Researcher: A histidine sits among greasy and charged side chains on a helical face of our target, a metal-binding protein from Archaeoglobi. The binder is a nanobody, and both chains are numbered sequentially.

Target: MQKEEVVVLHLVLFHVKRILEEAGIANGHFRAYENLGISPVNINRSKSDHKKAVLLLCKGIAEVFRTNQAKLLQNPRIKESIEMAKIIAH

Starting nanobody: EVQLAESGGGLVEPGGSLRLSCAASGRVDRIFLMGWGRQAPGKQRELVATIFRFGETLYVDSVKGRFTISRDNAKNTVYLQMNSLKPEDTAVYYCNAVHRTSEGRLKLSWGQGTQVTVSS

Structure prediction before any mutation:
Amino acid sequence: MQKEEVVVLHLVLFHVKRILEEAGIANGHFRAYENLGISPVNINRSKSDHKKAVLLLCKGIAEVFRTNQAKLLQNPRIKESIEMAKIIAH
Amino acid sequence: EVQLAESGGGLVEPGGSLRLSCAASGRVDRIFLMGWGRQAPGKQRELVATIFRFGETLYVDSVKGRFTISRDNAKNTVYLQMNSLKPEDTAVYYCNAVHRTSEGRLKLSWGQGTQVTVSS
Repeated sequence: MQKEEVVVLHLVLFHVKRILEEAGIANGHFRAYENLGISPVNINRSKSDHKKAVLLLCKGIAEVFRTNQAKLLQNPRIKESIEMAKIIAH
Repeated sequence: EVQLAESGGGLVEPGGSLRLSCAASGRVDRIFLMGWGRQAPGKQRELVATIFRFGETLYVDSVKGRFTISRDNAKNTVYLQMNSLKPEDTAVYYCNAVHRTSEGRLKLSWGQGTQVTVSS
């Protein structure tokens, strides 16, 4: 995966995190990501830094979904963002 | 695929304001997010502001509280309202979009840029 593609994935997954936070169900699952201190707008950070941020976002999203799956799939904003993340992962 | 056309750049005094516009055309149904980047002389290009399909926004820290990104979905146009401009905001400003290609991949595309100069 090219660095630009990793940065795009970081942007999309950051968007999912913000939707989950706005819905009040993030429940601290993004603490490791936040402690990393890498924003997707910092595109000059290394590819490795963005990859680590992406992995931490995926972990947090997975934990939120494990406990809230049915409710989350009813939210059209979350549904569309997950579809976009799936496009990138392939 | 997707074409981006920026406008609204110019010369302004410190403390002044400018409003940039970016009209998207082509396969606009494939755009996931739009935004703005900038490149100052001798520096690397940086992202400045992003607006997502559902209206959420993200800003680089140096412009928070001074710049506002917005979108007119009917016109497929995003705007960057730049207030309280400083000399360090001088740069070529590029519109960008993340969009799906015909091959199913996501791509970040950039416009041609519009110059913003902040000086006395």

Modeller: That histidine is the target's H15. Every structure and binding verdict here comes from computation, with nothing measured. Substitutions are always in the nanobody, and the residues they touch are the target's.

Researcher: The first round changes E to D at position 103, in CDR3, where the glutamate has no lasting contact. Does that matter?

Modeller: It is predicted to be harmless. The aspartate finds no partner either, and the baseline, our best design so far, stays.

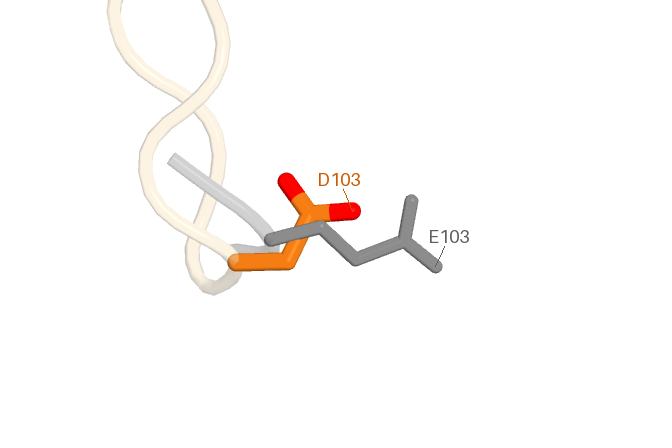
E to D at 103, with no target residue near enough to draw; close-ups show old side chains gray, new ones orange and target residues blue. Dashes in these pictures mark polar contacts in a single prediction; some don't hold up in repeat predictions, and the text doesn't count them.

Researcher: What about F to I at position 54, in CDR2? The phenylalanine rests against target R77 and E80.

Modeller: Predicted affinity is about level, so F54 stays. Isoleucine touches H15 and I19 instead, while binder E56 loses its salt bridge to R77, perhaps an even trade.

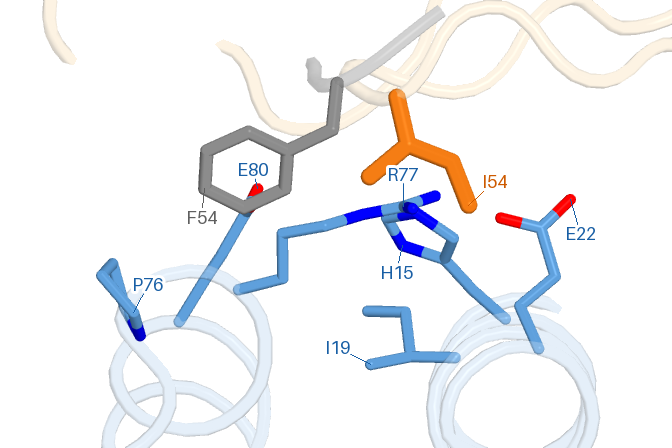
F to I at 54, with target H15, I19, R77 and E80.

Researcher: And F to Y at position 32, in CDR1, where the ring lies on V12 and M84?

Modeller: A predicted gain, and the new baseline. Tyrosine keeps both contacts, reaches E80, and hydrogen-bonds to H15 and S81. Its hydroxyl probably satisfies polar groups bordering a greasy patch.

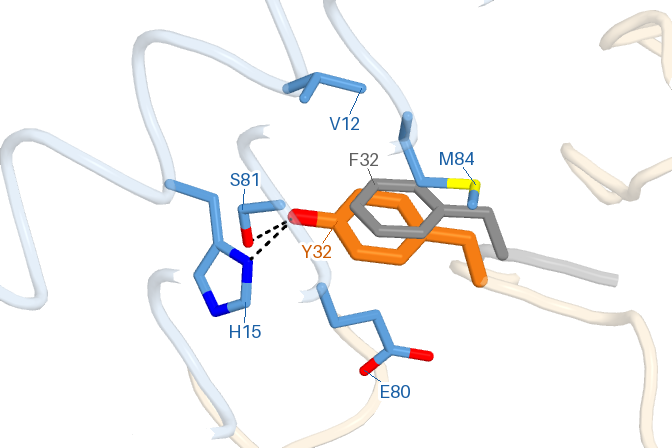
F to Y at 32, with target V12, H15, S81 and M84.

Researcher: Next come F to Y at position 52, in CDR2, and L to M at position 108, in CDR3. F52 touches L11 and H15; L108 touches E4.

Modeller: The pair is predicted to be advantageous, and both carry forward. Y52 adds a hydrogen bond to the L11 backbone, while M108 reaches V8 and makes a backbone hydrogen bond to E4. Either could be responsible.

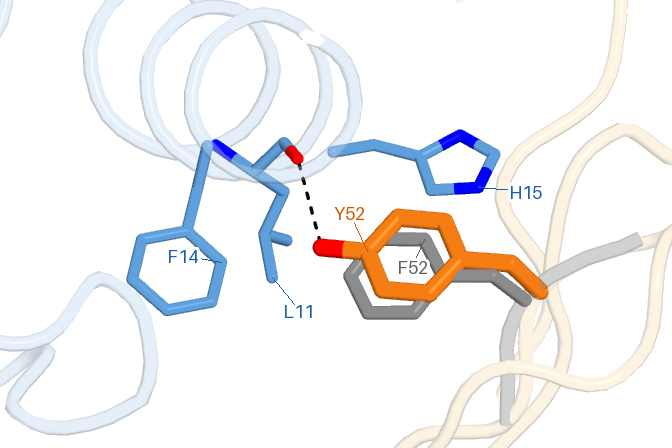
F to Y at 52, with target L11, F14 and H15.

Researcher: Suppose we change Y to V at position 52, which bonds to L11, and F to L at position 54, now against P76 and R77?

Modeller: Predicted affinity falls sharply. V52 contacts H15, E80 and M84 but leaves L11, L54 touches only E80, and binder Y32 loses its H15 bond. Two smaller side chains may support the site poorly.

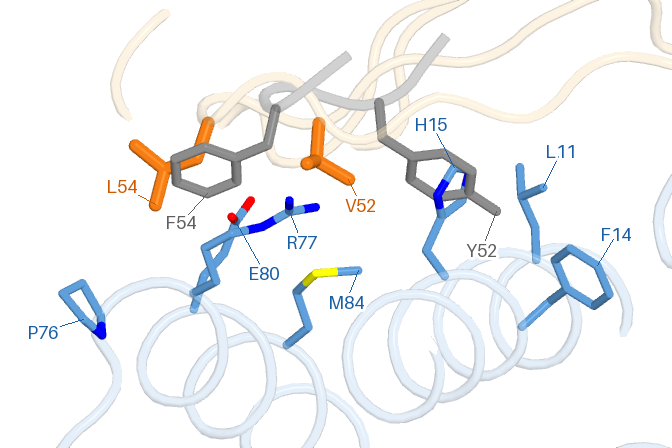
Y to V at 52 and F to L at 54, with target L11, H15, R77 and E80.

Researcher: How about F to I at position 54, again from P76 and R77, with L to Y at position 58? That CDR2 leucine nestles against F14, P40 and V41.

Modeller: A large predicted loss. I54 meets R77 and E80, Y58 trades P40 for R18, and binder Y32 loses both hydrogen bonds. The isoleucine was tolerated on an earlier baseline, so I suspect the bulk at 58.

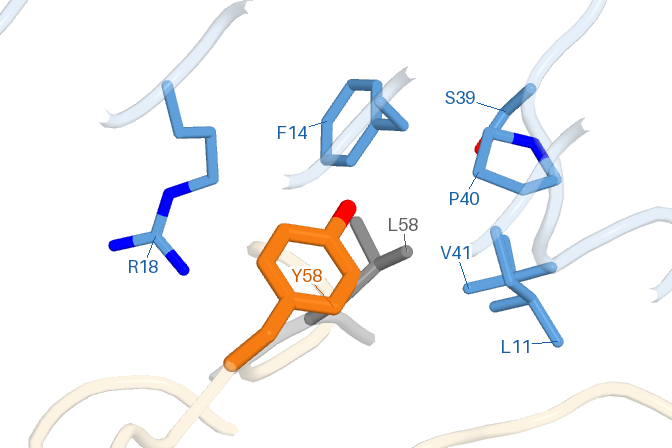
L to Y at 58, with target F14, R18, P40 and V41.

Researcher: Now Y to M at position 52, beside L11 and H15, and R to M at position 105, a CDR3 arginine salt-bridged to E5?

Modeller: Together they are predicted to be harmful. M52 lies on H15 and I19, M105 only grazes E5 and I87, and binder Y32's hydrogen bonds disappear. Polar links vanish at both positions, so either may contribute.

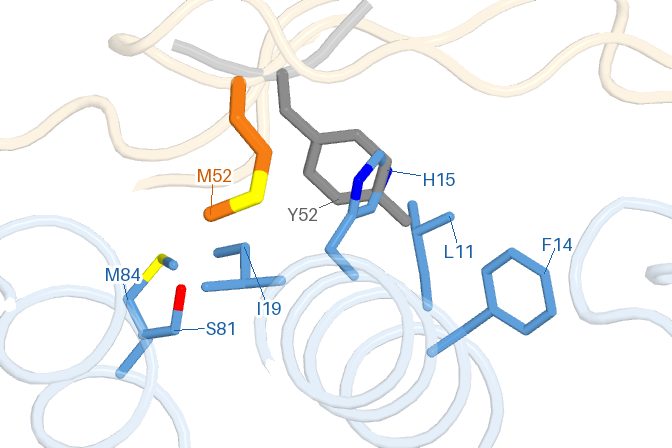
Y to M at 52, with target L11, H15 and I19.

Researcher: Then take Y to L at position 32, which bonds to H15 and S81, with R to T at position 105, the partner of E5.

Modeller: Predicted affinity drops. L32 merely brushes V12, and T105 holds no contact. Both seem too short to replace the old interactions, though their shares are unclear.

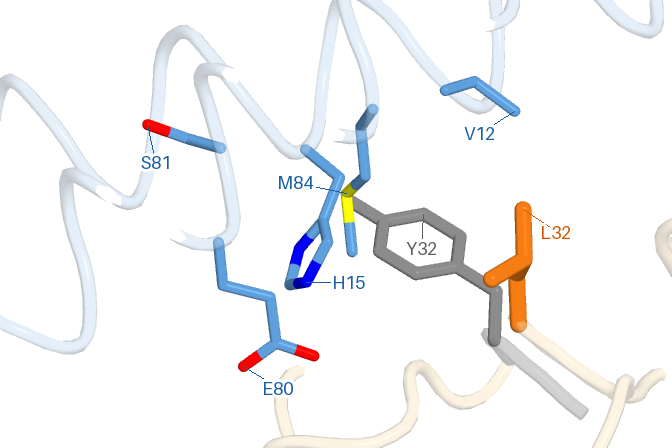
Y to L at 32, with target V12, H15, S81 and M84.

Researcher: What of Y to N at position 32 alone? The tyrosine spans V12, E80, S81 and M84, besides bonding to H15.

Modeller: That is predicted to be damaging. Asparagine keeps only M84. Polarity apparently is not enough without the ring's reach and surface.

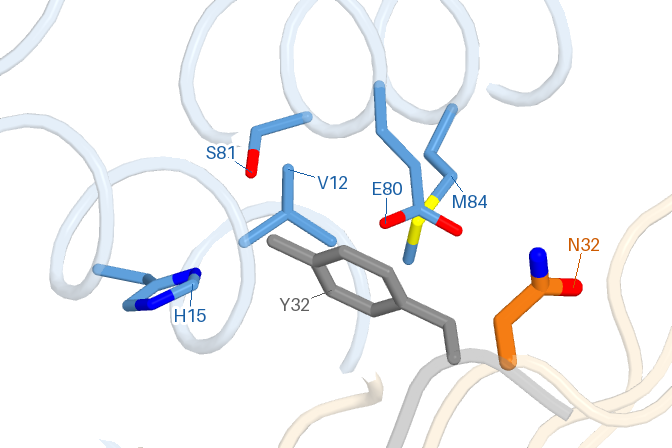
Y to N at 32, with target V12, H15, S81 and M84.

Researcher: The baseline still has phenylalanine against P76 and R77. What does F to W at position 54 do?

Modeller: Predicted affinity rises, and W54 joins the baseline. It keeps both contacts, touches H15 and hydrogen-bonds to E80. The indole likely helps by combining a broad face with an NH donor.

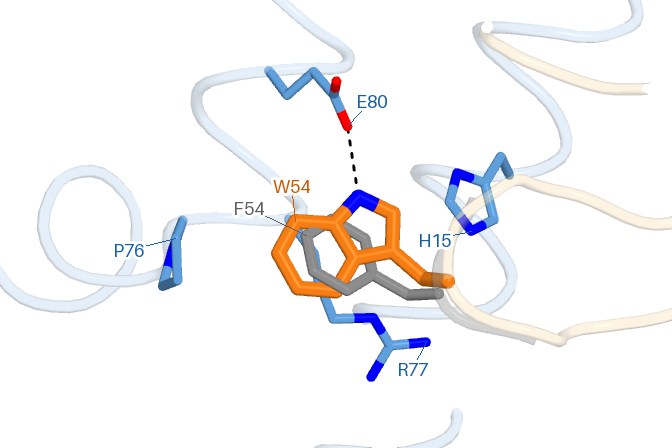
F to W at 54, with target H15, P76, R77 and E80.

Researcher: And Y to M at position 52 by itself, replacing the ring on L11 and H15?

Modeller: A predicted loss. Methionine retains only H15, and binder Y32 again loses V12 and both hydrogen bonds. I infer that the ring at 52 also helps position Y32.

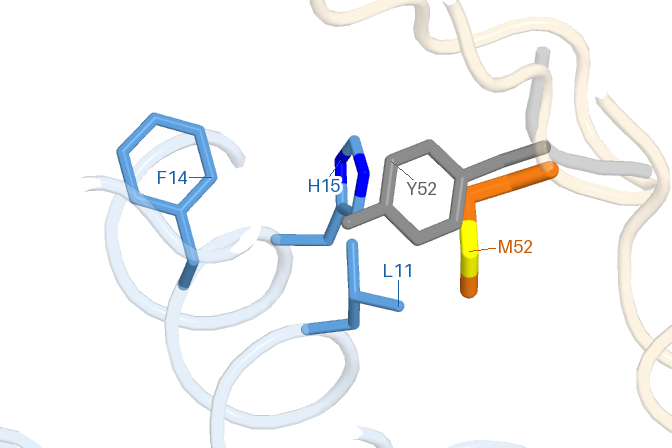
Y to M at 52, with target L11, F14 and H15.

Researcher: Consider R to V at position 53, in CDR2, with M to Y at position 108. R53 salt-bridges to E80; M108 lies along E4 and V8.

Modeller: This is predicted to be very harmful. V53 has no stable partner, and Y108 keeps the packing but drops the backbone bond to E4. The missing salt bridge is a plausible cause, but neither substitution is isolated.

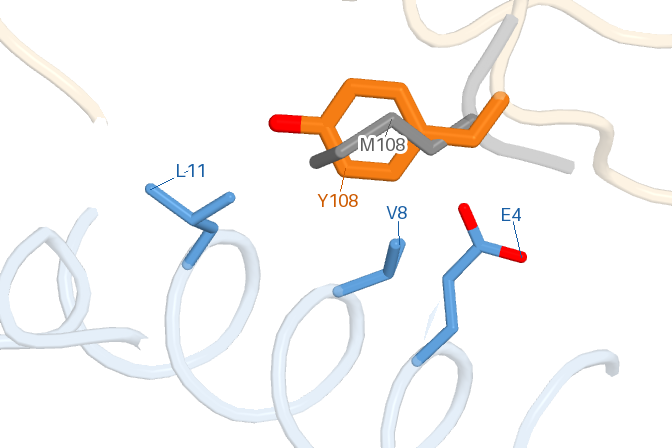
M to Y at 108, with target E4, V8 and L11.

Researcher: What about R to L at position 100, in CDR3, where arginine leans on M84 and I87?

Modeller: It is predicted to be helpful, and L100 is kept. Leucine touches only I87, so the contacts don't explain it. Possibly an uncharged side chain suits this greasy surface better.

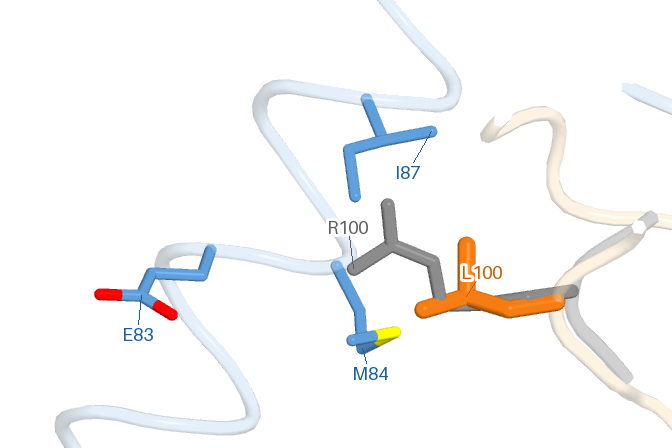
R to L at 100, with target E83, M84 and I87.

Researcher: Next are Y to R at position 32 and Y to Q at position 52. The first tyrosine bonds to H15 and S81, the second to L11.

Modeller: Predicted affinity falls steeply. R32 keeps only M84, Q52 only H15, and binder W54 loses its E80 bond. Flexible polar chains seem poor stand-ins for these rings.

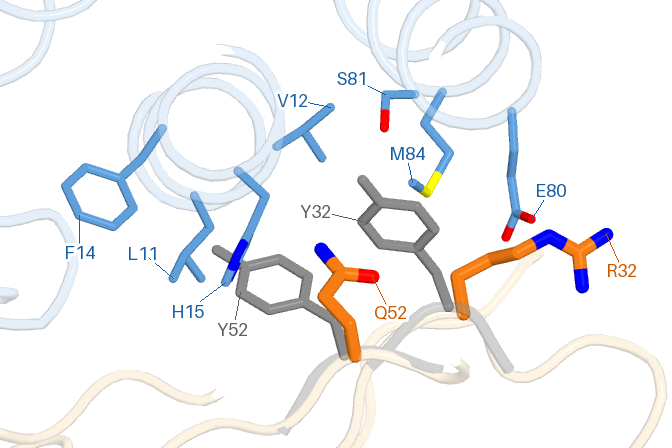
Y to R at 32 and Y to Q at 52, with target L11, H15, S81 and M84.

Researcher: And L to F at position 58, where leucine meets F14, P40 and V41?

Modeller: The swap is predicted to be damaging. Phenylalanine misses P40, as tyrosine did, and binder Y52 stops packing on L11. A ring probably fits this corner poorly.

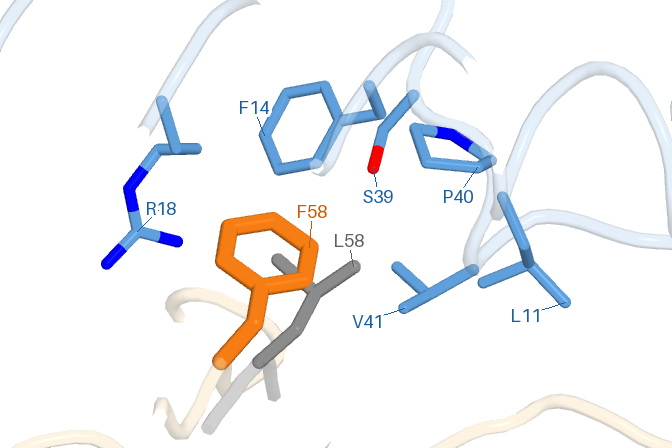
L to F at 58, with target F14, P40 and V41.

Researcher: What about L to I at position 58, in that same corner, with V to D at position 98, a CDR3 valine touching V8?

Modeller: A large predicted loss, with no reliable binding pose from which to read contacts. Placing a charge against V8 could be costly, but isoleucine's different branching may also matter.

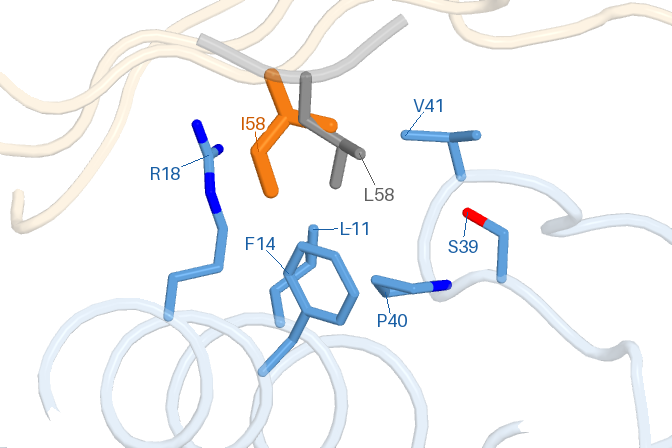
L to I at 58, with target F14, P40 and V41.

Researcher: Which design comes out best?

Modeller: The one carrying Y32, Y52, W54, L100 and M108. Its predicted binding is far better than the start's, with a confidently modelled interface.

Final nanobody: EVQLAESGGGLVEPGGSLRLSCAASGRVDRIYLMGWGRQAPGKQRELVATIYRWGETLYVDSVKGRFTISRDNAKNTVYLQMNSLKPEDTAVYYCNAVHLTSEGRLKMSWGQGTQVTVSS

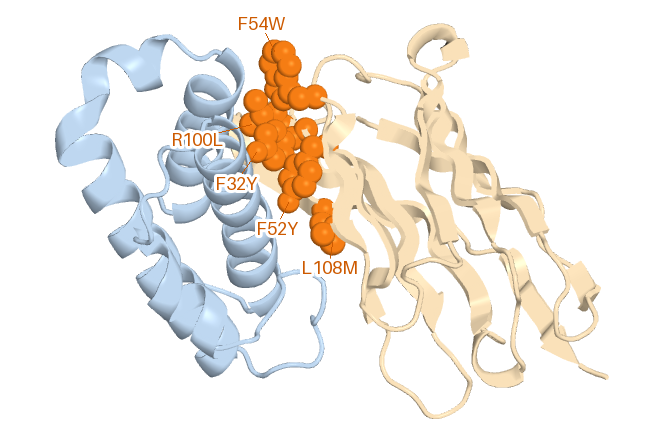
The final complex, target pale blue and binder pale orange, with side chains that differ from the start as orange spheres.

Researcher: So what does this target want?

Modeller: The predictions favor aromatics that also hydrogen-bond, clustered around target H15: tyrosine at binder 32 for H15 and S81, tyrosine at 52 for the L11 backbone, and tryptophan at 54 for E80. They favor leucine at 58, against F14, P40 and V41, and at 100, against I87. Support for binder R53 and R105, paired with target E80 and E5, and for V98 and M108, on target V8, is less certain, since those change only in pairs. They argue against losing the rings at 32 and 52, or adding one at 58.